Engineer: The binder covers a patch of Clostridium flavodoxin where loops and strands present tryptophan, leucine, glycines and several charged side chains.

The target is: MKKVSIIYWSLGGNIEVLANVIADSAKEHGAEVILKHVADADVEDVRNADAVAFGSPAKDSTKIEQREMHPFIENLSELKFENKECILFATYGWIENTFMDIWKKEMKSYGFNIIGDLAVKESPTKAQIEHAKELGKMLAQ

The starting minibinder is: SREEELEFLRRALRNGNGSGIFQVLMGNVEANPERKRVMTKEAYKELRRRVHEKFREYREGRIDGDELLRRVVEEFDRAIEEKRQ

The predicted pose of the binder on its target:
């Protein structure tokens, strides 16, 4: 059974919606899923997973959430991941989506294999919900 | 100004940007040296947890948007007051 960890920062908004859609889809496709707010996660949740998803709202056009999510992400730099499958999902507001490419580059430098991403402006459309389901399926496969 | 801040928060709420609301209010705390000093990591985590619960109540329809904004501001005020002793 493939182990999937989904780790996110949210205040119960659209990131949490996306996280649950991805988690439900991955579970539906046979994965053992851990779904945690980043405040409750640790490095072992990433190390022990076969595939992982990280979710964060944007702080601004270049940065993800900076008080809890980004410090957690930086702690992963001490690990040498060997092409671990990873997806990234995010929400943003009245800013440009430059942060996703920056975030992908950071994760690749830590040894992750980015197999998909989804950045949603404000609230997800029906098509974006379907995209999130596909990401969950990819994580489980 | 207070009115400009309130208008931004209302717009953020209409757009589903709860994290933006939290970030603006935390930015105000961090811009004040006295408030920044009392906002320890433990105080921040408790504040975030309490604010998260208010957003959940709003999303579940138990409170409306005006009540949410009022309670979130109150949680920030409470966190600052508890640590000024």
């Amino acid at each position: 059974m493939k182990k999937v960890s989904i780790i996110y920062w949210s205040l119960g908004g659209n990131i949490e919606v996306l996280a649950n859609v991805i988690a439900d889809s991955a579970k539906e496709h046979g994965a053992e899923v851990i779904l945690k707010h980043v405040a409750d996660a640790d490095v072992e949740d990433v190390r022990n997973a076969d595939a992982v998803a990280f979710g964060s709202p944007a702080k601004d056009s270049t940065k993800i959430e900076q008080r809890e999510m980004h410090p957690f992400i930086e702690n992963l730099s001490e690990l040498k991941f060997e092409n671990k499958e990873c997806i990234l999902f995010a929400t943003y507001g009245w800013i440009e989506n430059t942060f996703m490419d920056i975030w992908k580059k950071e994760m690749k430098s830590y040894g992750f294999n980015i197999i998909g991403d989804l950045a949603v402006k404000e609230s997800p459309t029906k098509a974006q919900i379907e995209h999130a389901k596909e990401l969950g399926k990819m994580l489980a496969q | 100004s207070r009115e400009e801040e309130l208008e931004f928060l209302r717009r953020a709420l209409r757009n589903g940007n709860g994290s933006g609301i939290f970030q603006v209010l935390m930015g105000n705390v961090e811009a004040n040296p006295e408030r920044k000093r009392v906002m320890t990591k433990e105080a921040y985590k408790e504040l975030r947890r309490r604010v998260h619960e208010k957003f959940r109540e709003y999303r579940e329809g138990r409170i409306d948007g005006d009540e949410l904004l009022r309670r979130v501001v109150e949680e920030f005020d409470r966190a600052i007051e508890e640590k000024r002793q």

Analyst: Every structure and outcome here reflects how a prediction model sees the interface, and none is measured.

Engineer: What comes of the binder edits R48H, H52I and R59L?

Analyst: R48 lies against target W9, L11 and H37 and salt-bridges E68. H52 touches target L11 and hydrogen-bonds E16, while R59 bonds to the target's G12 backbone. The variant scores far below the start, with no reliable placement. Lost polar contacts may explain it.

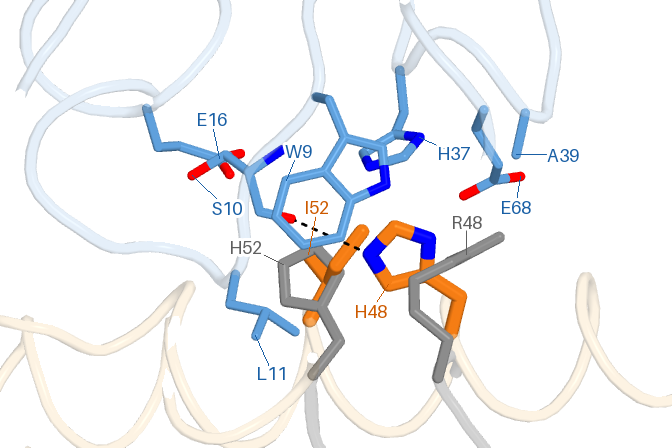
R48H and H52I near target W9, L11, E16 and E68, with old side chains gray, new ones orange and target residues blue. Only one of the repeated predictions is pictured each time, with dashes for its possible hydrogen bonds; the text goes by what most predictions agree on, which may be fewer bonds.

Engineer: And F22L, E30K and R59M?

Analyst: F22 rests on target W9 and L11, E30 pairs with target R67, and R59 bonds to target G12. Predicted binding is weaker. Leucine keeps both contacts, but methionine only grazes G12, and lysine probably repels R67.

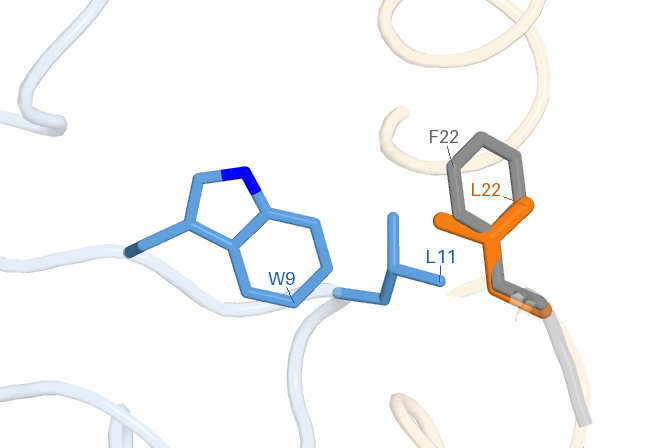
F22L beside target W9 and L11.

Engineer: What about N15E, M26Y and R48L?

Analyst: N15 touches target E122, M26 touches target R67, and R48 bridges to target E68. This is a far poorer predicted binder, without a dependable pose. Replacing R48 is again a suspect, though not isolated.

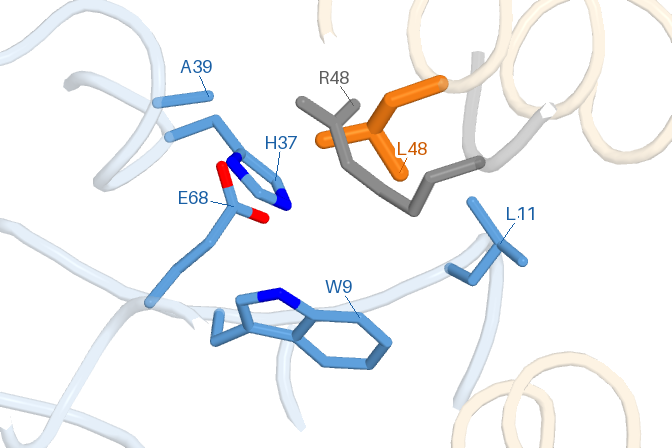
R48L near target W9, H37 and E68.

Engineer: What does G18Y do?

Analyst: G18 only brushes target L11. The edit scores far above the start and gives the new running best. Tyrosine covers target L11, G12 and G13, plausibly because glycines leave backbone exposed for a flat ring to lie on. Hydrogen bonds elsewhere also rearrange.

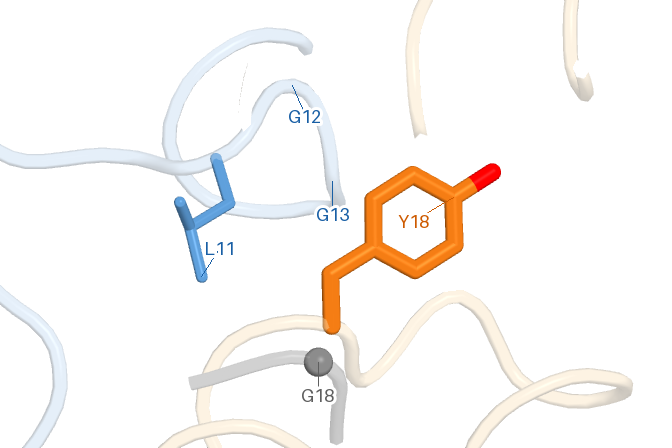
G18Y beside target L11, G12 and G13.

Engineer: Building on that, S19D, R59K and L68A?

Analyst: S19 touches target P57, R59 bonds to target G12, and L68 has no lasting target contact. The step is predicted to be neutral and is not kept. Lysine retains the bond, and aspartate adds bonds to target S10, L11 and I15, perhaps offset by binder Y18 and V51 losing contact with L11.

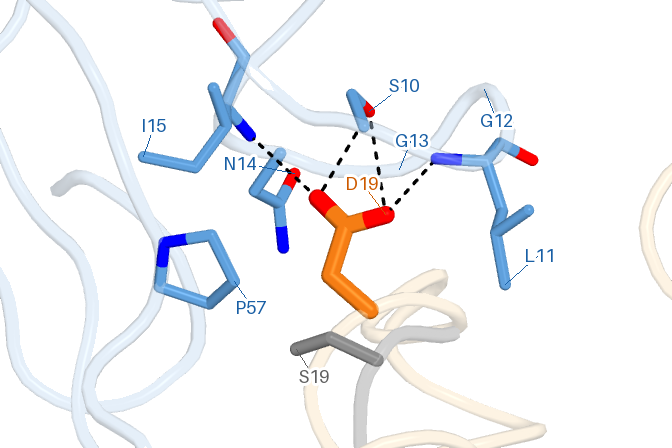
S19D among target S10, L11, I15 and P57.

Engineer: How do R11Q, F55D and R59L fare?

Analyst: R11 pairs with target E122, F55 covers target L11, and R59 bonds to target G12. Predicted binding is far weaker, and placement is uncertain. Putting a charge against the hydrophobic L11 is one plausible cause.

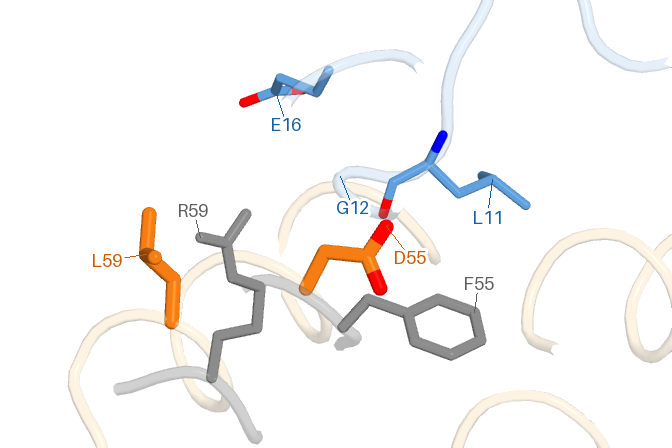
F55D and R59L, overlaid on the earlier pose, near target L11, G12 and E16.

Engineer: And F8I, N17S and E30A?

Analyst: F8 meets target W94, N17 grazes target N14, and E30 pairs with target R67. The variant scores below the running best. None of the replacements holds a contact, so the shorter side chains probably fail to reach.

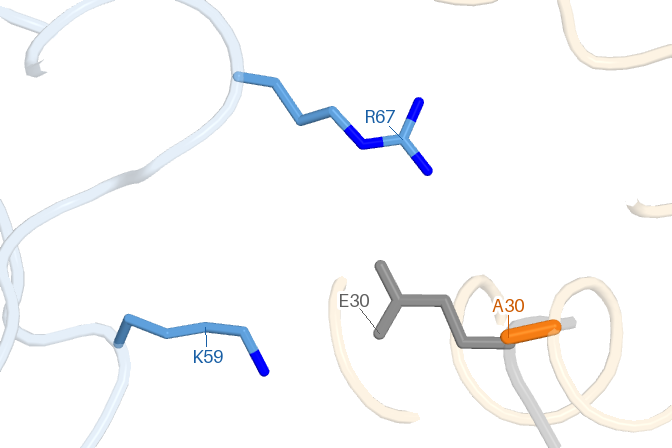
E30A near target K59 and R67.

Engineer: What about Q23M, R59K and L68A?

Analyst: Q23 and R59 bond to the target backbone at A58 and G12 respectively, and L68 is off the interface. This is a better predicted binder, and all three edits carry forward. Methionine lies against target W9, K59 and E65. The other two edits also appear in the neutral step, so its flexible, nonpolar chain is the likeliest contributor.

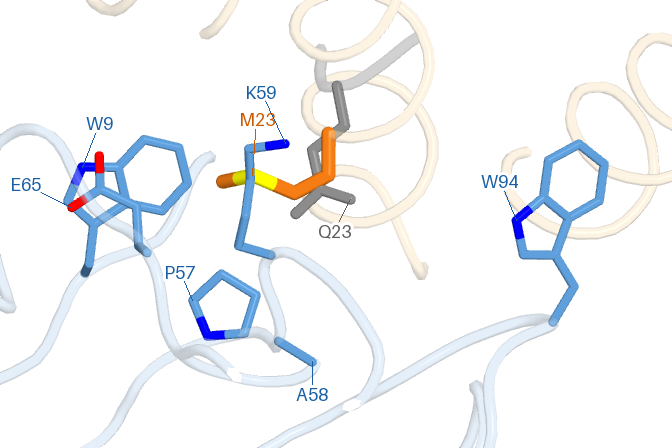
Q23M among target W9, A58, K59 and E65.

Engineer: Then G16S, M26S and E30Q?

Analyst: The G16 backbone bonds to target N14, while M26 grazes target R67 and E30 salt-bridges it. Together the edits are predicted to be deleterious. S16 keeps the backbone bonds, but S26 loses contact and Q30 cannot form the bridge, which may be the cost.

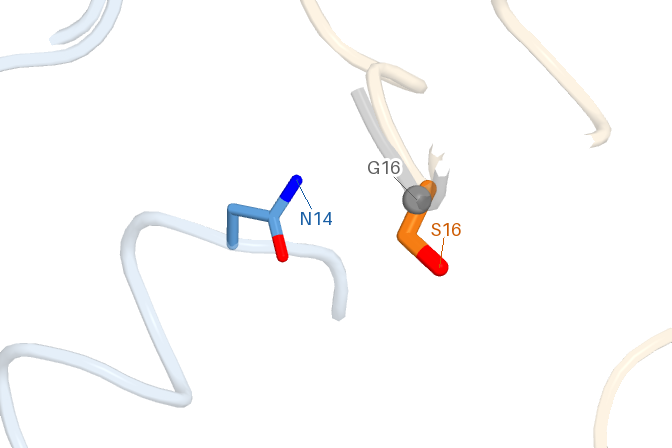
G16S beside target N14.

Engineer: How about E5D, V24I and M39G?

Analyst: Only M39 steadily contacts the target, through a backbone bond to its R67. The step scores below the running best. That bond survives, and although binder V51 leaves target L11, the contacts offer no clear explanation.

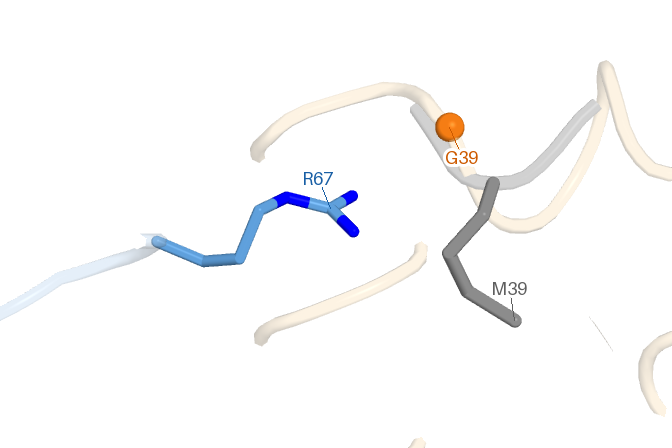
M39G beside target R67.

Engineer: And E4D, N17K and K36Y?

Analyst: E4 is off the interface, N17 now touches target E122, and K36 skims target R67. Predicted binding is weaker. K17 gains a salt bridge to E122, but binder N15 loses its bond there, suggesting competition for one partner.

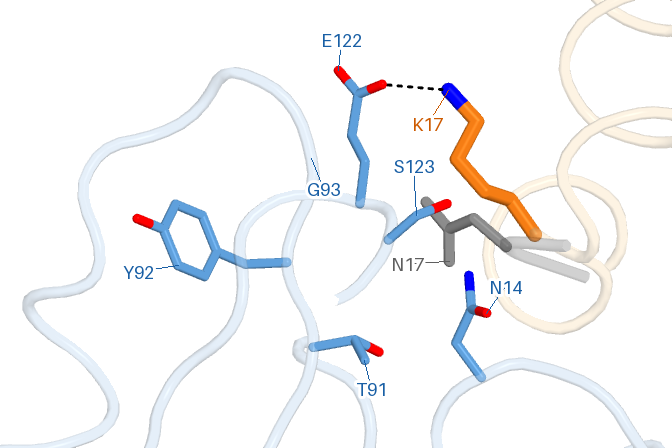
N17K near target N14, E122 and S123.

Engineer: What does S19L do alone?

Analyst: S19 sits against target P57. The edit is predicted to be strongly deleterious. Leucine also reaches target W9, K59 and E65, but the binder shifts, losing contacts with target W94 and N14. It seems too bulky for this spot.

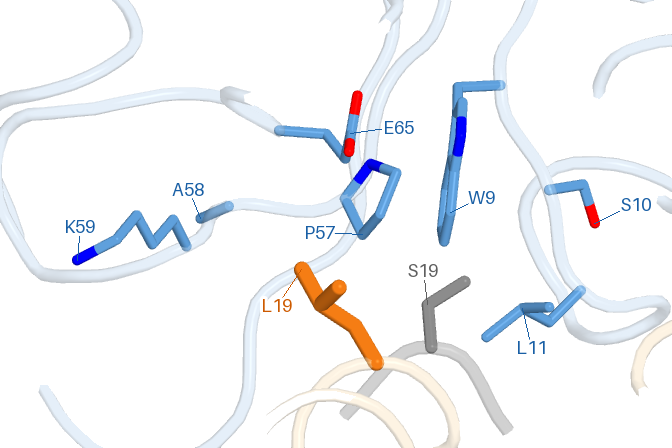
S19L among target W9, P57, K59 and E65.

Engineer: How do Y44F, H52F and K59R fare?

Analyst: Y44 spans target W9, E65, R67 and E68, hydrogen-bonding E65. H52 touches target L11 and G12, and binder K59 bonds to G12. The variant scores level with the running best and is not kept. F44 retains target W9, R67 and E68, F52 covers target S10, L11 and G12, and R59 only skims G12. Ring packing appears to matter more than these hydrogen bonds.

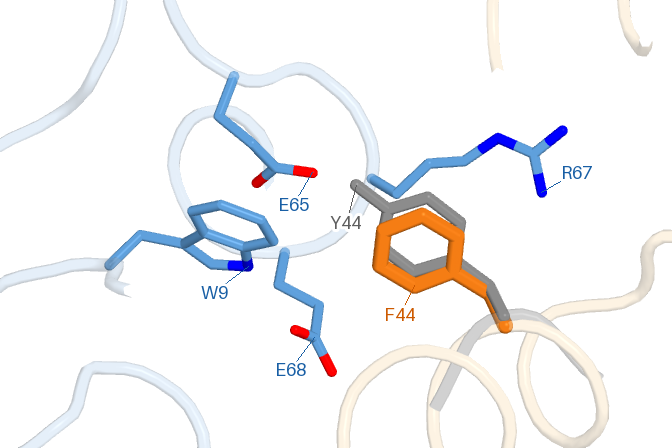
Y44F among target W9, E65, R67 and E68.

Engineer: What about S19F, M39E and Y44R?

Analyst: S19 touches target P57, the M39 backbone bonds to target R67, and Y44 lies across target W9, E65, R67 and E68. The variant scores far below the running best. F19 reaches W9 while binder F22 and M23 lose it, E39 loses contact, and R44 sits by the positive R67. Crowding and repulsion could both contribute.

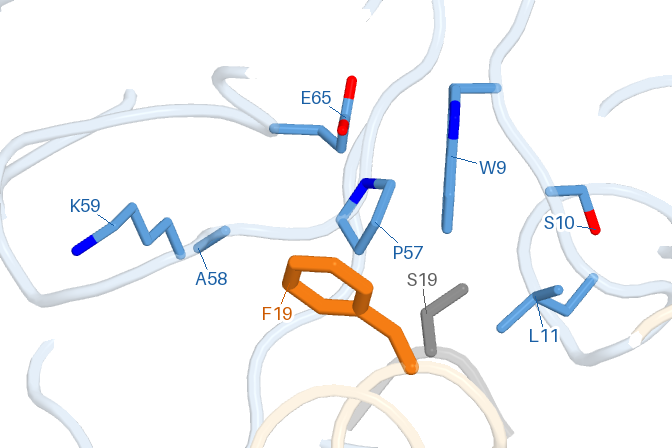
S19F among target W9, P57, A58 and K59.

Engineer: And S19W, E30D and R48Q?

Analyst: S19 touches target P57, while E30 and R48 bridge to target R67 and E68. This is a poorer predicted binder. Both bridges go, though Q48 hydrogen-bonds E68. Tryptophan bonds to the target's A58 backbone but seems to displace binder M23. The drop is smaller than with leucine, so size alone is an incomplete explanation.

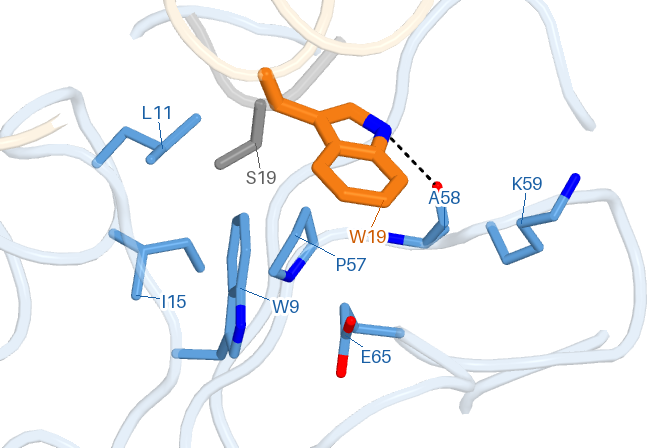
S19W among target W9, P57, A58 and E65.

Engineer: How about S19A, K36L and A79L?

Analyst: S19 touches target P57, K36 skims target R67, and A79 is off the interface. The step is predicted to be beneficial and becomes the running best. Contacts are unchanged, so they do not explain the gain or single out an edit.

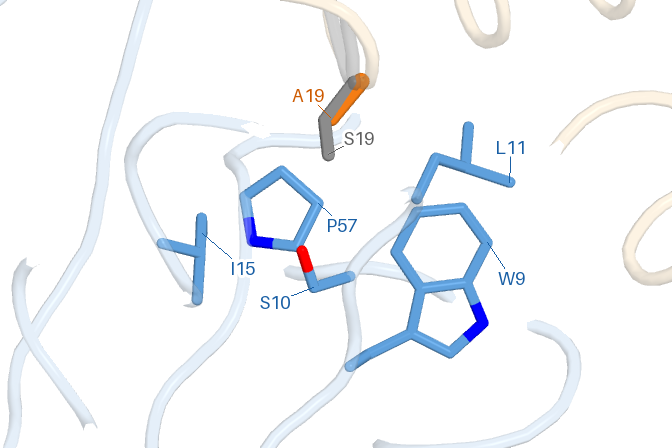
S19A near target W9 and P57.

Engineer: And M23R, Y44W and R48V?

Analyst: All three original residues touch target W9, and R48 also bridges to target E68. Predicted binding is far weaker, with no trustworthy pose, perhaps because the cluster around W9 is disrupted.

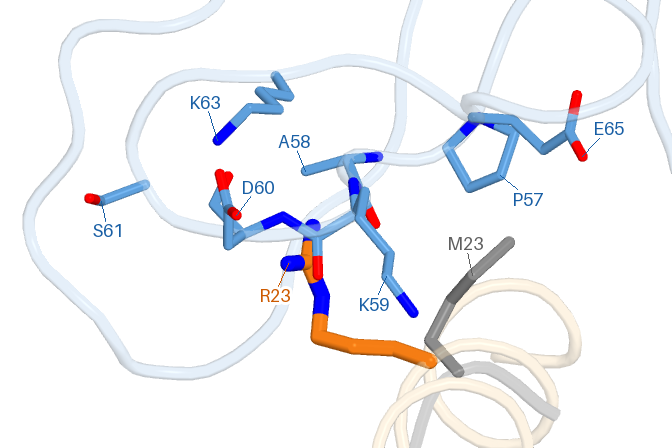
M23R, overlaid on the earlier pose, near target P57, K59 and E65.

Engineer: Which design is best overall?

Analyst: The one carrying G18Y, S19A, Q23M, K36L, R59K, L68A and A79L, which scores far above the start: SREEELEFLRRALRNGNYAGIFMVLMGNVEANPERLRVMTKEAYKELRRRVHEKFREYKEGRIDGDEALRRVVEEFDRLIEEKRQ

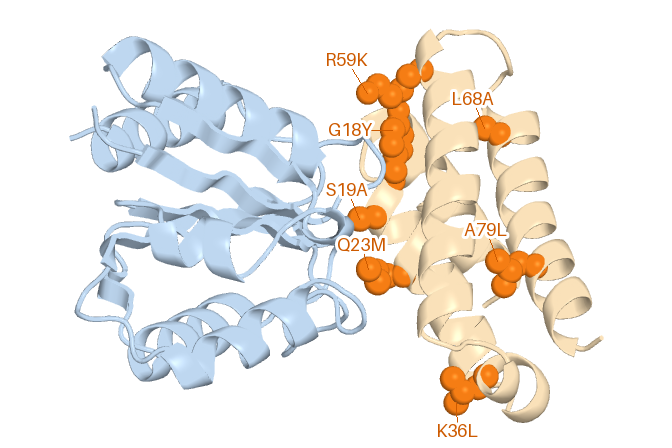
The final complex, with the target pale blue, the binder pale orange and changed side chains as orange spheres.

Engineer: What does this target want from a binder?

Analyst: The predictions favor rings at binder positions 18, 22, 52 and 55 around target L11, and F8 against target W94. Around target W9 they favor methionine at 23, tyrosine or phenylalanine at 44, and arginine at 48, which also pairs with target E68. Glutamate at 30 complements target K59 and R67, while the binder backbone at 15 and 16 holds target N14. At position 19 they favor a small side chain. Bulk there, positive charge facing target R67, and negative charge at 55 all accompany weaker predicted binding.